The target was the sn-1-specific diacylglycerol lipase ABHD11 from an unclassified Rotaria, in a sequence that may represent one domain: MNKFLKCCSGLISFNGKNRTILFSFQRFQHISSTSAVTLVEDVYNPRKGMADPERCLIISHGLFGTRTNWRSLAKAFSERAKIKVVTVDMRNHGNSPYTTSMTYFDMASDLIRTIEKHSMPKTILMGHSMGGKASMLVALEKM

The starting binder was a nanobody, numbered sequentially like the target rather than by an antibody scheme: QVQLQESGGGLVQPGGSLRLSCAASGTDLRYDVLGWYRQAPGKERELVASIDGQDTPSYAESVEGRFTISRDNVKNTLYLQMNSLKPEDTAMYYCRDFFNESWGQGTQVTVSS

Predicted complex (target, then binder):
Amino acid sequence: MNKFLKCCSGLISFNGKNRTILFSFQRFQHISSTSAVTLVEDVYNPRKGMADPERCLIISHGLFGTRTNWRSLAKAFSERAKIKVVTVDMRNHGNSPYTTSMTYFDMASDLIRTIEKHSMPKTILMGHSMGGKASMLVALEKM
Amino acid sequence: QVQLQESGGGLVQPGGSLRLSCAASGTDLRYDVLGWYRQAPGKERELVASIDGQDTPSYAESVEGRFTISRDNVKNTLYLQMNSLKPEDTAMYYCRDFFNESWGQGTQVTVSS
Repeated sequence: MNKFLKCCSGLISFNGKNRTILFSFQRFQHISSTSAVTLVEDVYNPRKGMADPERCLIISHGLFGTRTNWRSLAKAFSERAKIKVVTVDMRNHGNSPYTTSMTYFDMASDLIRTIEKHSMPKTILMGHSMGGKASMLVALEKM
Repeated sequence: QVQLQESGGGLVQPGGSLRLSCAASGTDLRYDVLGWYRQAPGKERELVASIDGQDTPSYAESVEGRFTISRDNVKNTLYLQMNSLKPEDTAMYYCRDFFNESWGQGTQVTVSS
């Protein structure tokens, strides 16, 4: 178990309407997301050269948004940083499942399922507004 | 204890082919991010191919189109198919599971006329 990665997972950068939360997580294979929904996603990989084998970026939109809000940035970031970038439609948005419950705990559970699906050694979470708050809750799940 | 054992290296003429294998024990390679590194004498180890948990491969520019990474989940084994080999591919080849820090002993590939 990598205790250093656990210590780094608590760092949160927070500024205005466009809140970016960067975390490094160890593998989530043992974390339950059984009540979660499966989010619709787009995946962007670098076109040239070696992709980073350790890191993945997951981007969550804000209220009333969809994964398309981030398409151009995700594509450019993936190519320039040489990492896999995943953009998601949060529950009750875009083409993802619509449910009667949409708490931040629900949305965090959905993001955890997405993290587990991609199974990368390190996951960086980035989110705008609503998506940022859900991402922060994922980082604090040990509460 | 995770252990990785590379095999399949050898001496081959330019233009030839080799298939490297990496057998794992003490871990299940399924869904892990895996890779092949190589190290020529006097050079740093370099990542030449990787495969993610969804089996999406990625290759260094120097090997793109010539090397193919794959895994066999039944045999718990990672492969590197190396075609159109060049003298520049001469190196010790190592496999890696990016969820742990262990390295195998490597397998030597020598491309010489």

None of these binders was made or assayed; their structures and binding effects are all computed predictions.

The first step, Ser58Arg in the binder's CDR2, was predicted to weaken binding greatly relative to the starting design, which served as the initial reference. Ser58 had hydrogen-bonded to the backbone of target Gly49 and Ala51 while resting against Ala51. With arginine, no reliable bound arrangement emerged. A short side chain probably suited this close approach to the target loop better than a long one.

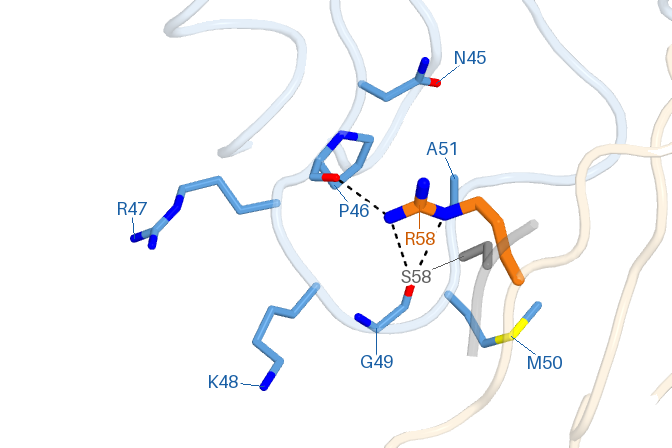
Ser58Arg beside target residues Asn45 to Ala51, with the old side chain in gray, the new one in orange and the target in blue. Dashes in these pictures mark polar contacts in a single prediction; some don't hold up in repeat predictions, and the text doesn't count them.

Val33Ile in CDR1 and Phe98Ile in CDR3, made together, sent computed binding sharply down. In the reference, Val33 lay against target Pro53, Met120 and Pro121, and Phe98 against target Pro53 and Glu54. The variant could not be placed with confidence. Both replacements were hydrophobic, which suggested that shape mattered, but neither could be blamed individually.

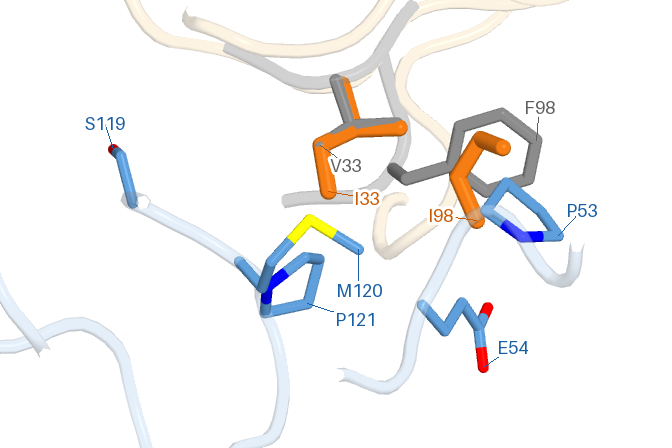
Val33Ile and Phe98Ile laid onto the reference pose, with target Pro53, Glu54, Ser119, Met120 and Pro121.

With Phe99Asp in CDR3, the modelled interaction got weaker. The phenyl ring had covered target Met120 and Pro121, whereas aspartate only grazed Ser119 and Pro121. A carboxylate is costly to withdraw from water, and this one apparently found no partner to compensate for that cost or for the lost packing.

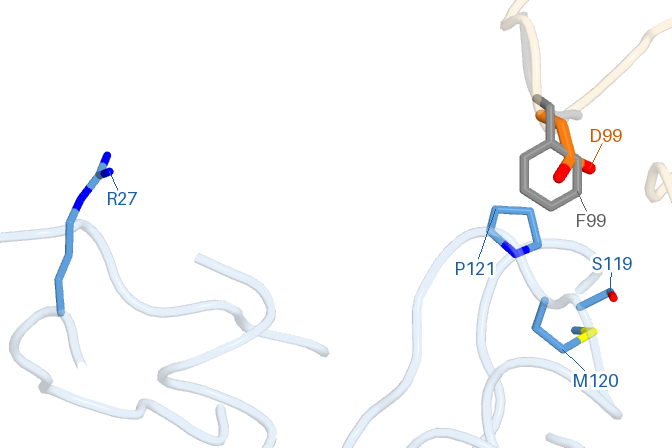
Phe99Asp with target Arg27, Ser119, Met120 and Pro121.

Gln54Ala in CDR2 was predicted to weaken binding severely. The glutamine had formed a hydrogen bond to the backbone of Lys117, in a target helix, and the alanine variant had no dependable pose. A methyl group offers neither the reach nor the polarity of glutamine, so the change may have removed an important anchor.

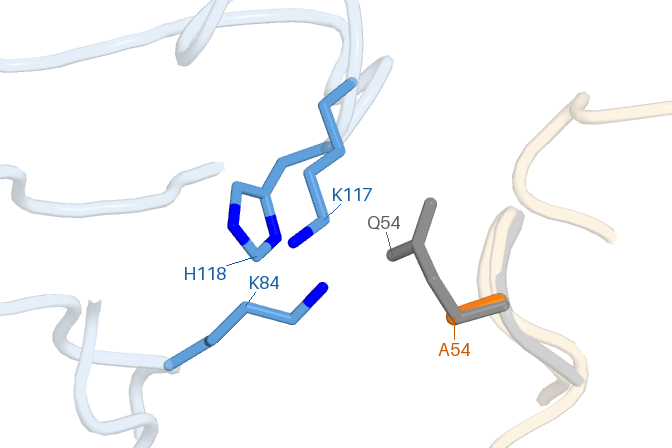
Gln54Ala superimposed on the reference pose, with target Lys84, Lys117 and His118.

Computed binding also fell steeply with Ser50Gly in CDR2. The serine had made only marginal contact with target Met50, Ala51 and Pro53, yet without it the binder's placement became uncertain. Such light contacts did not explain the loss, although glycine may have loosened the binder's backbone.

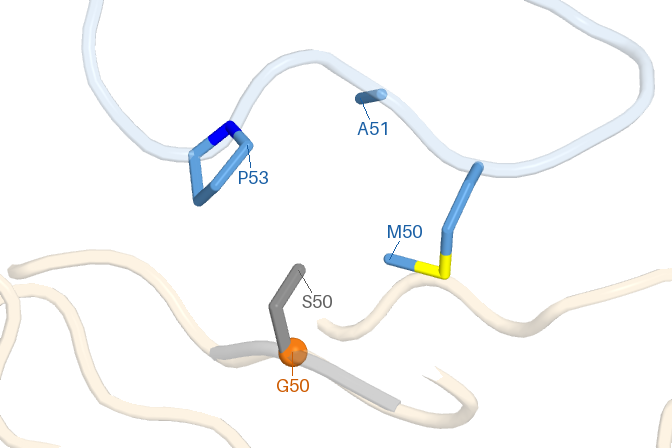
Ser50Gly laid onto the reference pose, with target Met50, Ala51 and Pro53.

Phe98Trp made the modelled interaction much weaker. Phenylalanine had fitted against target Pro53 and Glu54, but no convincing complex was obtained with tryptophan. Aromatic rings often pack well on proline, so the larger size or different shape of the indole was the likelier problem. The starting design remained the reference.

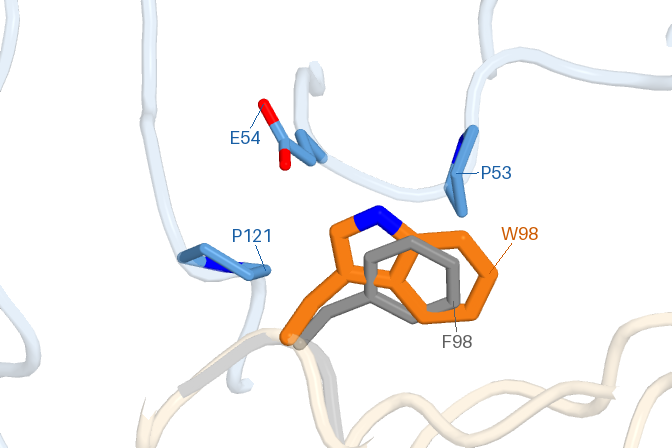
Phe98Trp superimposed on the reference pose, with target Pro53, Glu54 and Pro121.

The next step combined Gly53Ala in CDR2 with Glu101Lys in CDR3, and computed binding went up. Gly53 had lacked a stable target contact, whereas Ala53 settled against His118 of the target helix. Binder Gln54 also gained a hydrogen bond to His118, while Val33 lost its packing on target Pro121. Position 101 had no persistent contact before or after. The added methyl group offered a plausible explanation, but an effect of the charge reversal could not be excluded. Both changes entered the reference.

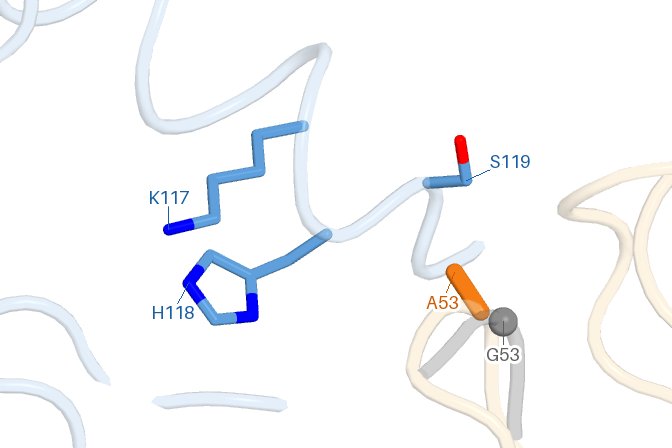
Gly53Ala with target Lys117, His118 and Ser119.

Asp32Asn in CDR1 was predicted to strengthen binding and was carried forward. Neither side chain engaged the target consistently, so direct contacts did not account for the gain. Removing a negative charge at nearly constant size may have altered the electrostatics or the conformation of the binder loop.

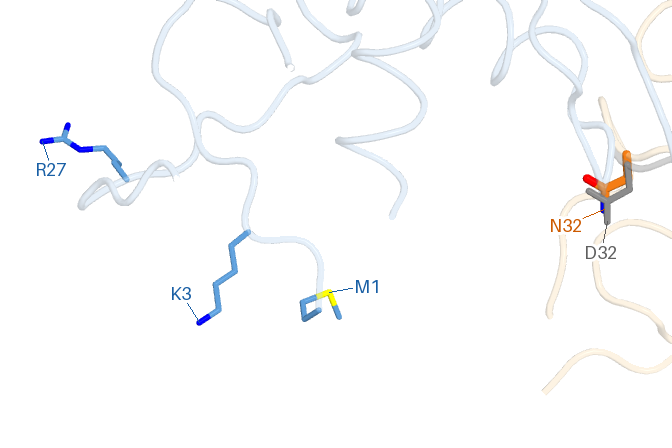
Asp32Asn with target Met1, Lys3 and Arg27.

When Arg96Lys and Phe98Trp were introduced together in CDR3, the modelled interaction became far weaker. Arg96 had brushed target Glu54, while lysine made no lasting contact. Trp98 lay against target Pro53 and Glu54 as phenylalanine had, but neighbouring binder Phe99 lost the packing it had by then acquired on target Ser119. The earlier result for Phe98Trp alone made tryptophan a likely contributor, although the share of Arg96Lys was unresolved. Neither change was kept.

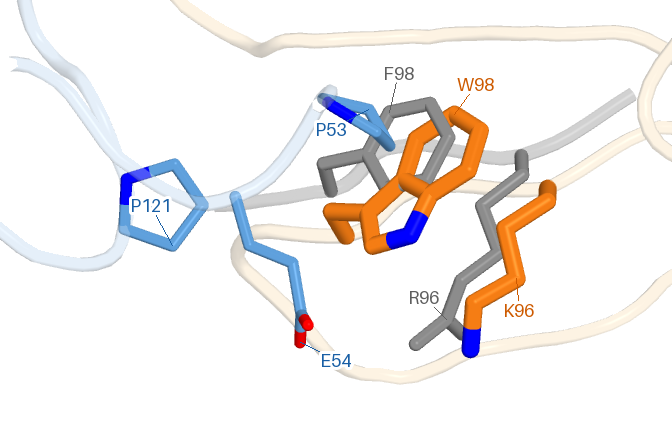
Arg96Lys and Phe98Trp with target Pro53, Glu54 and Pro121.

Ser58Met lowered computed binding substantially. Methionine packed against target Asn45, Met50 and Ala51, but gave up the serine's hydrogen bonds to the backbone of Gly49 and Ala51. New packing of binder Glu61 on target Lys48 and a salt bridge from binder Arg96 to target Glu54 did not compensate. Together with Ser58Arg, this implied that the loop's exposed backbone was better matched by a small hydroxyl-bearing residue than by added bulk.

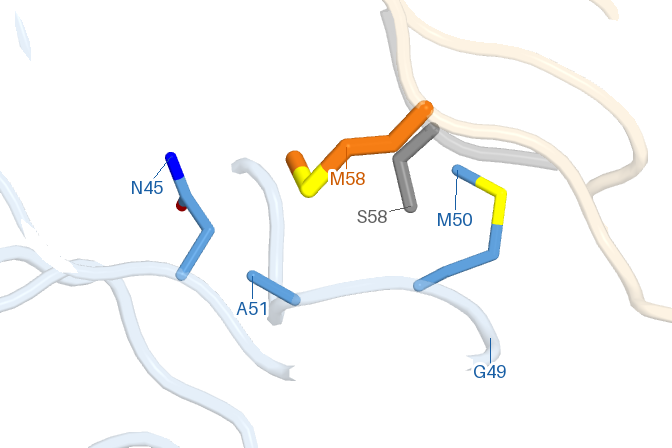
Ser58Met with target Asn45, Gly49, Met50 and Ala51.

With Phe99Asn, the modelled interaction got stronger, and the variant became the reference. Where the ring had simply leaned on target Ser119, asparagine hydrogen-bonded to that residue's backbone and packed against Pro121. Binder Val33 also recovered its contact with Pro121. Asparagine resembles the earlier aspartate in size, but is neutral and can donate a hydrogen bond. This probably explained their opposite outcomes, although the two were tried in different backgrounds.

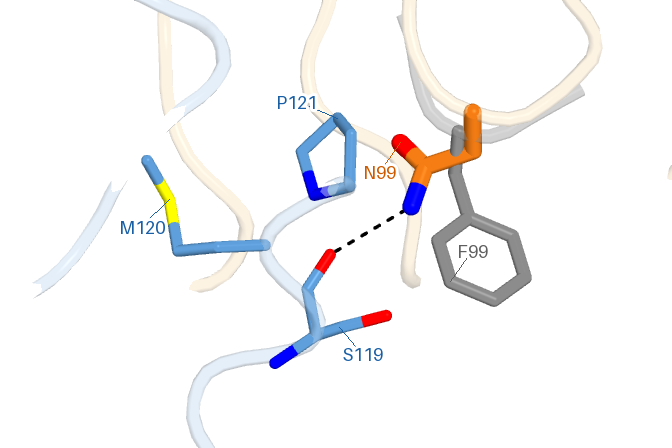
Phe99Asn with target Ser119, Met120 and Pro121.

Ala53Glu was predicted to weaken binding greatly. In this reference, alanine only skimmed target Lys117, His118 and Ser119. Glutamate formed a salt bridge with target Lys84 and both packed against and hydrogen-bonded to His118, while binder Tyr59 gained a backbone-to-backbone bond with target Met50. However, binder Gln54 lost its hydrogen bonds to Lys84 and the Lys117 backbone, and the backbone of binder Tyr31 lost its bond to Ser119. The longer, charged side chain appeared to displace interactions worth more than those it added.

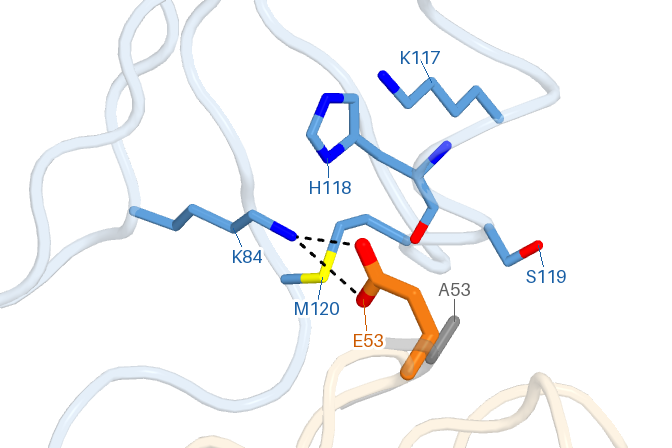
Ala53Glu with target Lys84, Lys117, His118, Ser119 and Met120.

Tyr59Val in CDR2 left computed binding essentially unchanged, and the reference kept tyrosine. Both residues made only glancing contact with target Gly49 and Met50, suggesting that the aromatic ring contributed little to the interface.

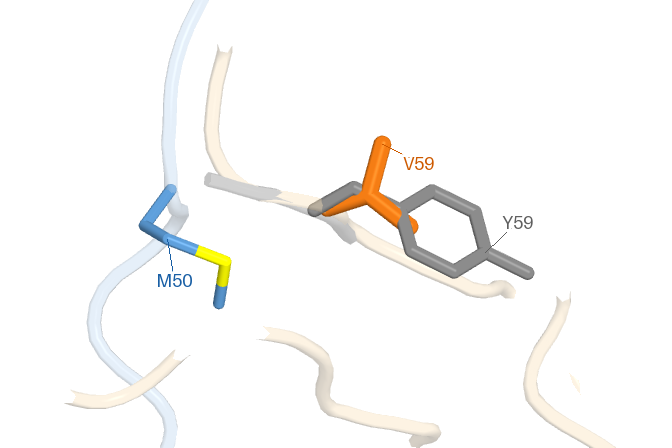
Tyr59Val with target Met50.

Computed binding went down with Asp52Glu in CDR2. Glutamate preserved the salt bridge to target Lys84 and added packing on Lys84 and Met120. Binder Gln54 came to rest against target Lys117, but lost its hydrogen bonds to Lys84 and His118. Since the charge was the same, the extra methylene group had probably disturbed the spacing of this polar network. Aspartate was retained.

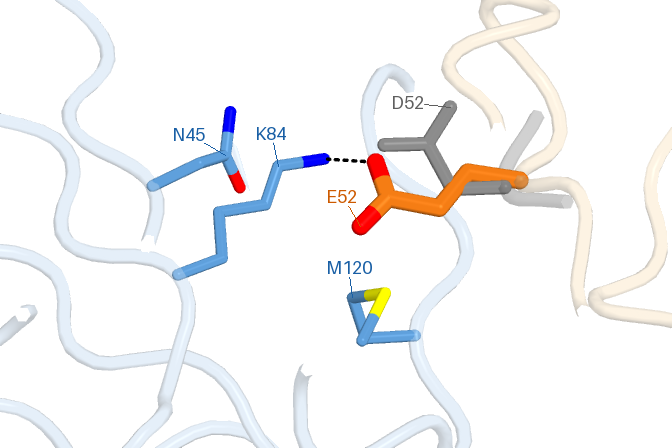
Asp52Glu with target Asn45, Lys84 and Met120.

Pairing Ala53Gly with Phe98Gly made the modelled interaction far weaker. Position 53 lost its light contact with the target, and Gly98 scarcely reached target Glu54 and Pro121, whereas the ring had covered Pro53 and Glu54. The salt bridge from binder Asp52 to target Lys84 disappeared, as did the bonds from Gln54 to target Lys84 and His118. Binder Ser50 gained packing on Pro53 and Arg96 a salt bridge with Glu54, without offsetting the losses. Removal of the ring and greater loop flexibility were both plausible causes, but this step could not separate the changes.

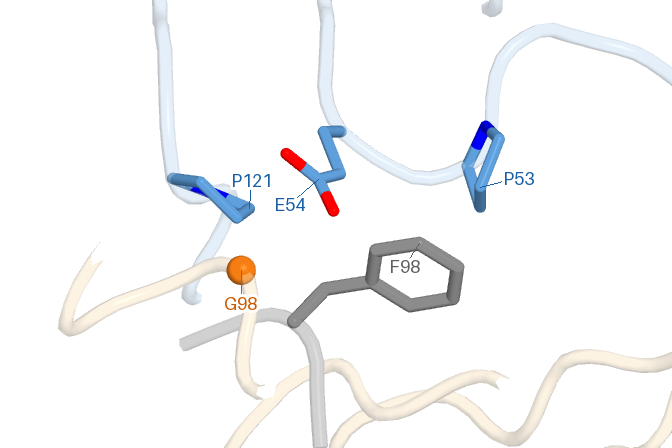
Phe98Gly with target Pro53, Glu54 and Pro121.

The best design overall carried Asp32Asn, Gly53Ala, Phe99Asn and Glu101Lys. It had a confidently modelled interface and was predicted to bind far more strongly than the starting nanobody.

Its sequence was: QVQLQESGGGLVQPGGSLRLSCAASGTDLRYNVLGWYRQAPGKERELVASIDAQDTPSYAESVEGRFTISRDNVKNTLYLQMNSLKPEDTAMYYCRDFNNKSWGQGTQVTVSS

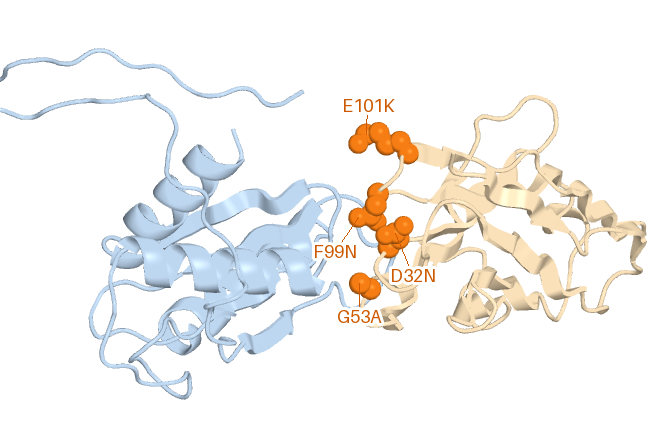
The final complex, with the target in pale blue, the binder in pale orange and the side chains that differ from the start as orange spheres.

For this target, the predictions favored a binder combining a closely fitted hydrophobic patch with well-placed polar groups. Binder Val33, framework Leu47 and Phe98 gathered around target Pro53, with Val33 extending to Met120 and Pro121 and Leu47, which was never varied, to Met50. Every variant lacking phenylalanine at binder position 98 fared much worse, although only tryptophan was examined alone. The backbone of the target loops was best served by small, neutral hydrogen-bonding residues on the binder: serine at 58 for Gly49 and Ala51, and asparagine at 99 for Ser119, which also bonded to the backbone of binder Tyr31.

Around target Lys84, Lys117 and His118, the predictions favored a short acid at binder position 52, a small residue at 53 and glutamine at 54. They also preferred asparagine to aspartate at 32 and serine to glycine at 50, for reasons the contacts left open, and tolerated valine at 59. They argued against long side chains at 58, aspartate at 99 and glutamate at 52 or 53. Added contacts repeatedly failed to improve computed binding when they came at the expense of the hydrogen bonds made by binder Gln54 or Ser58.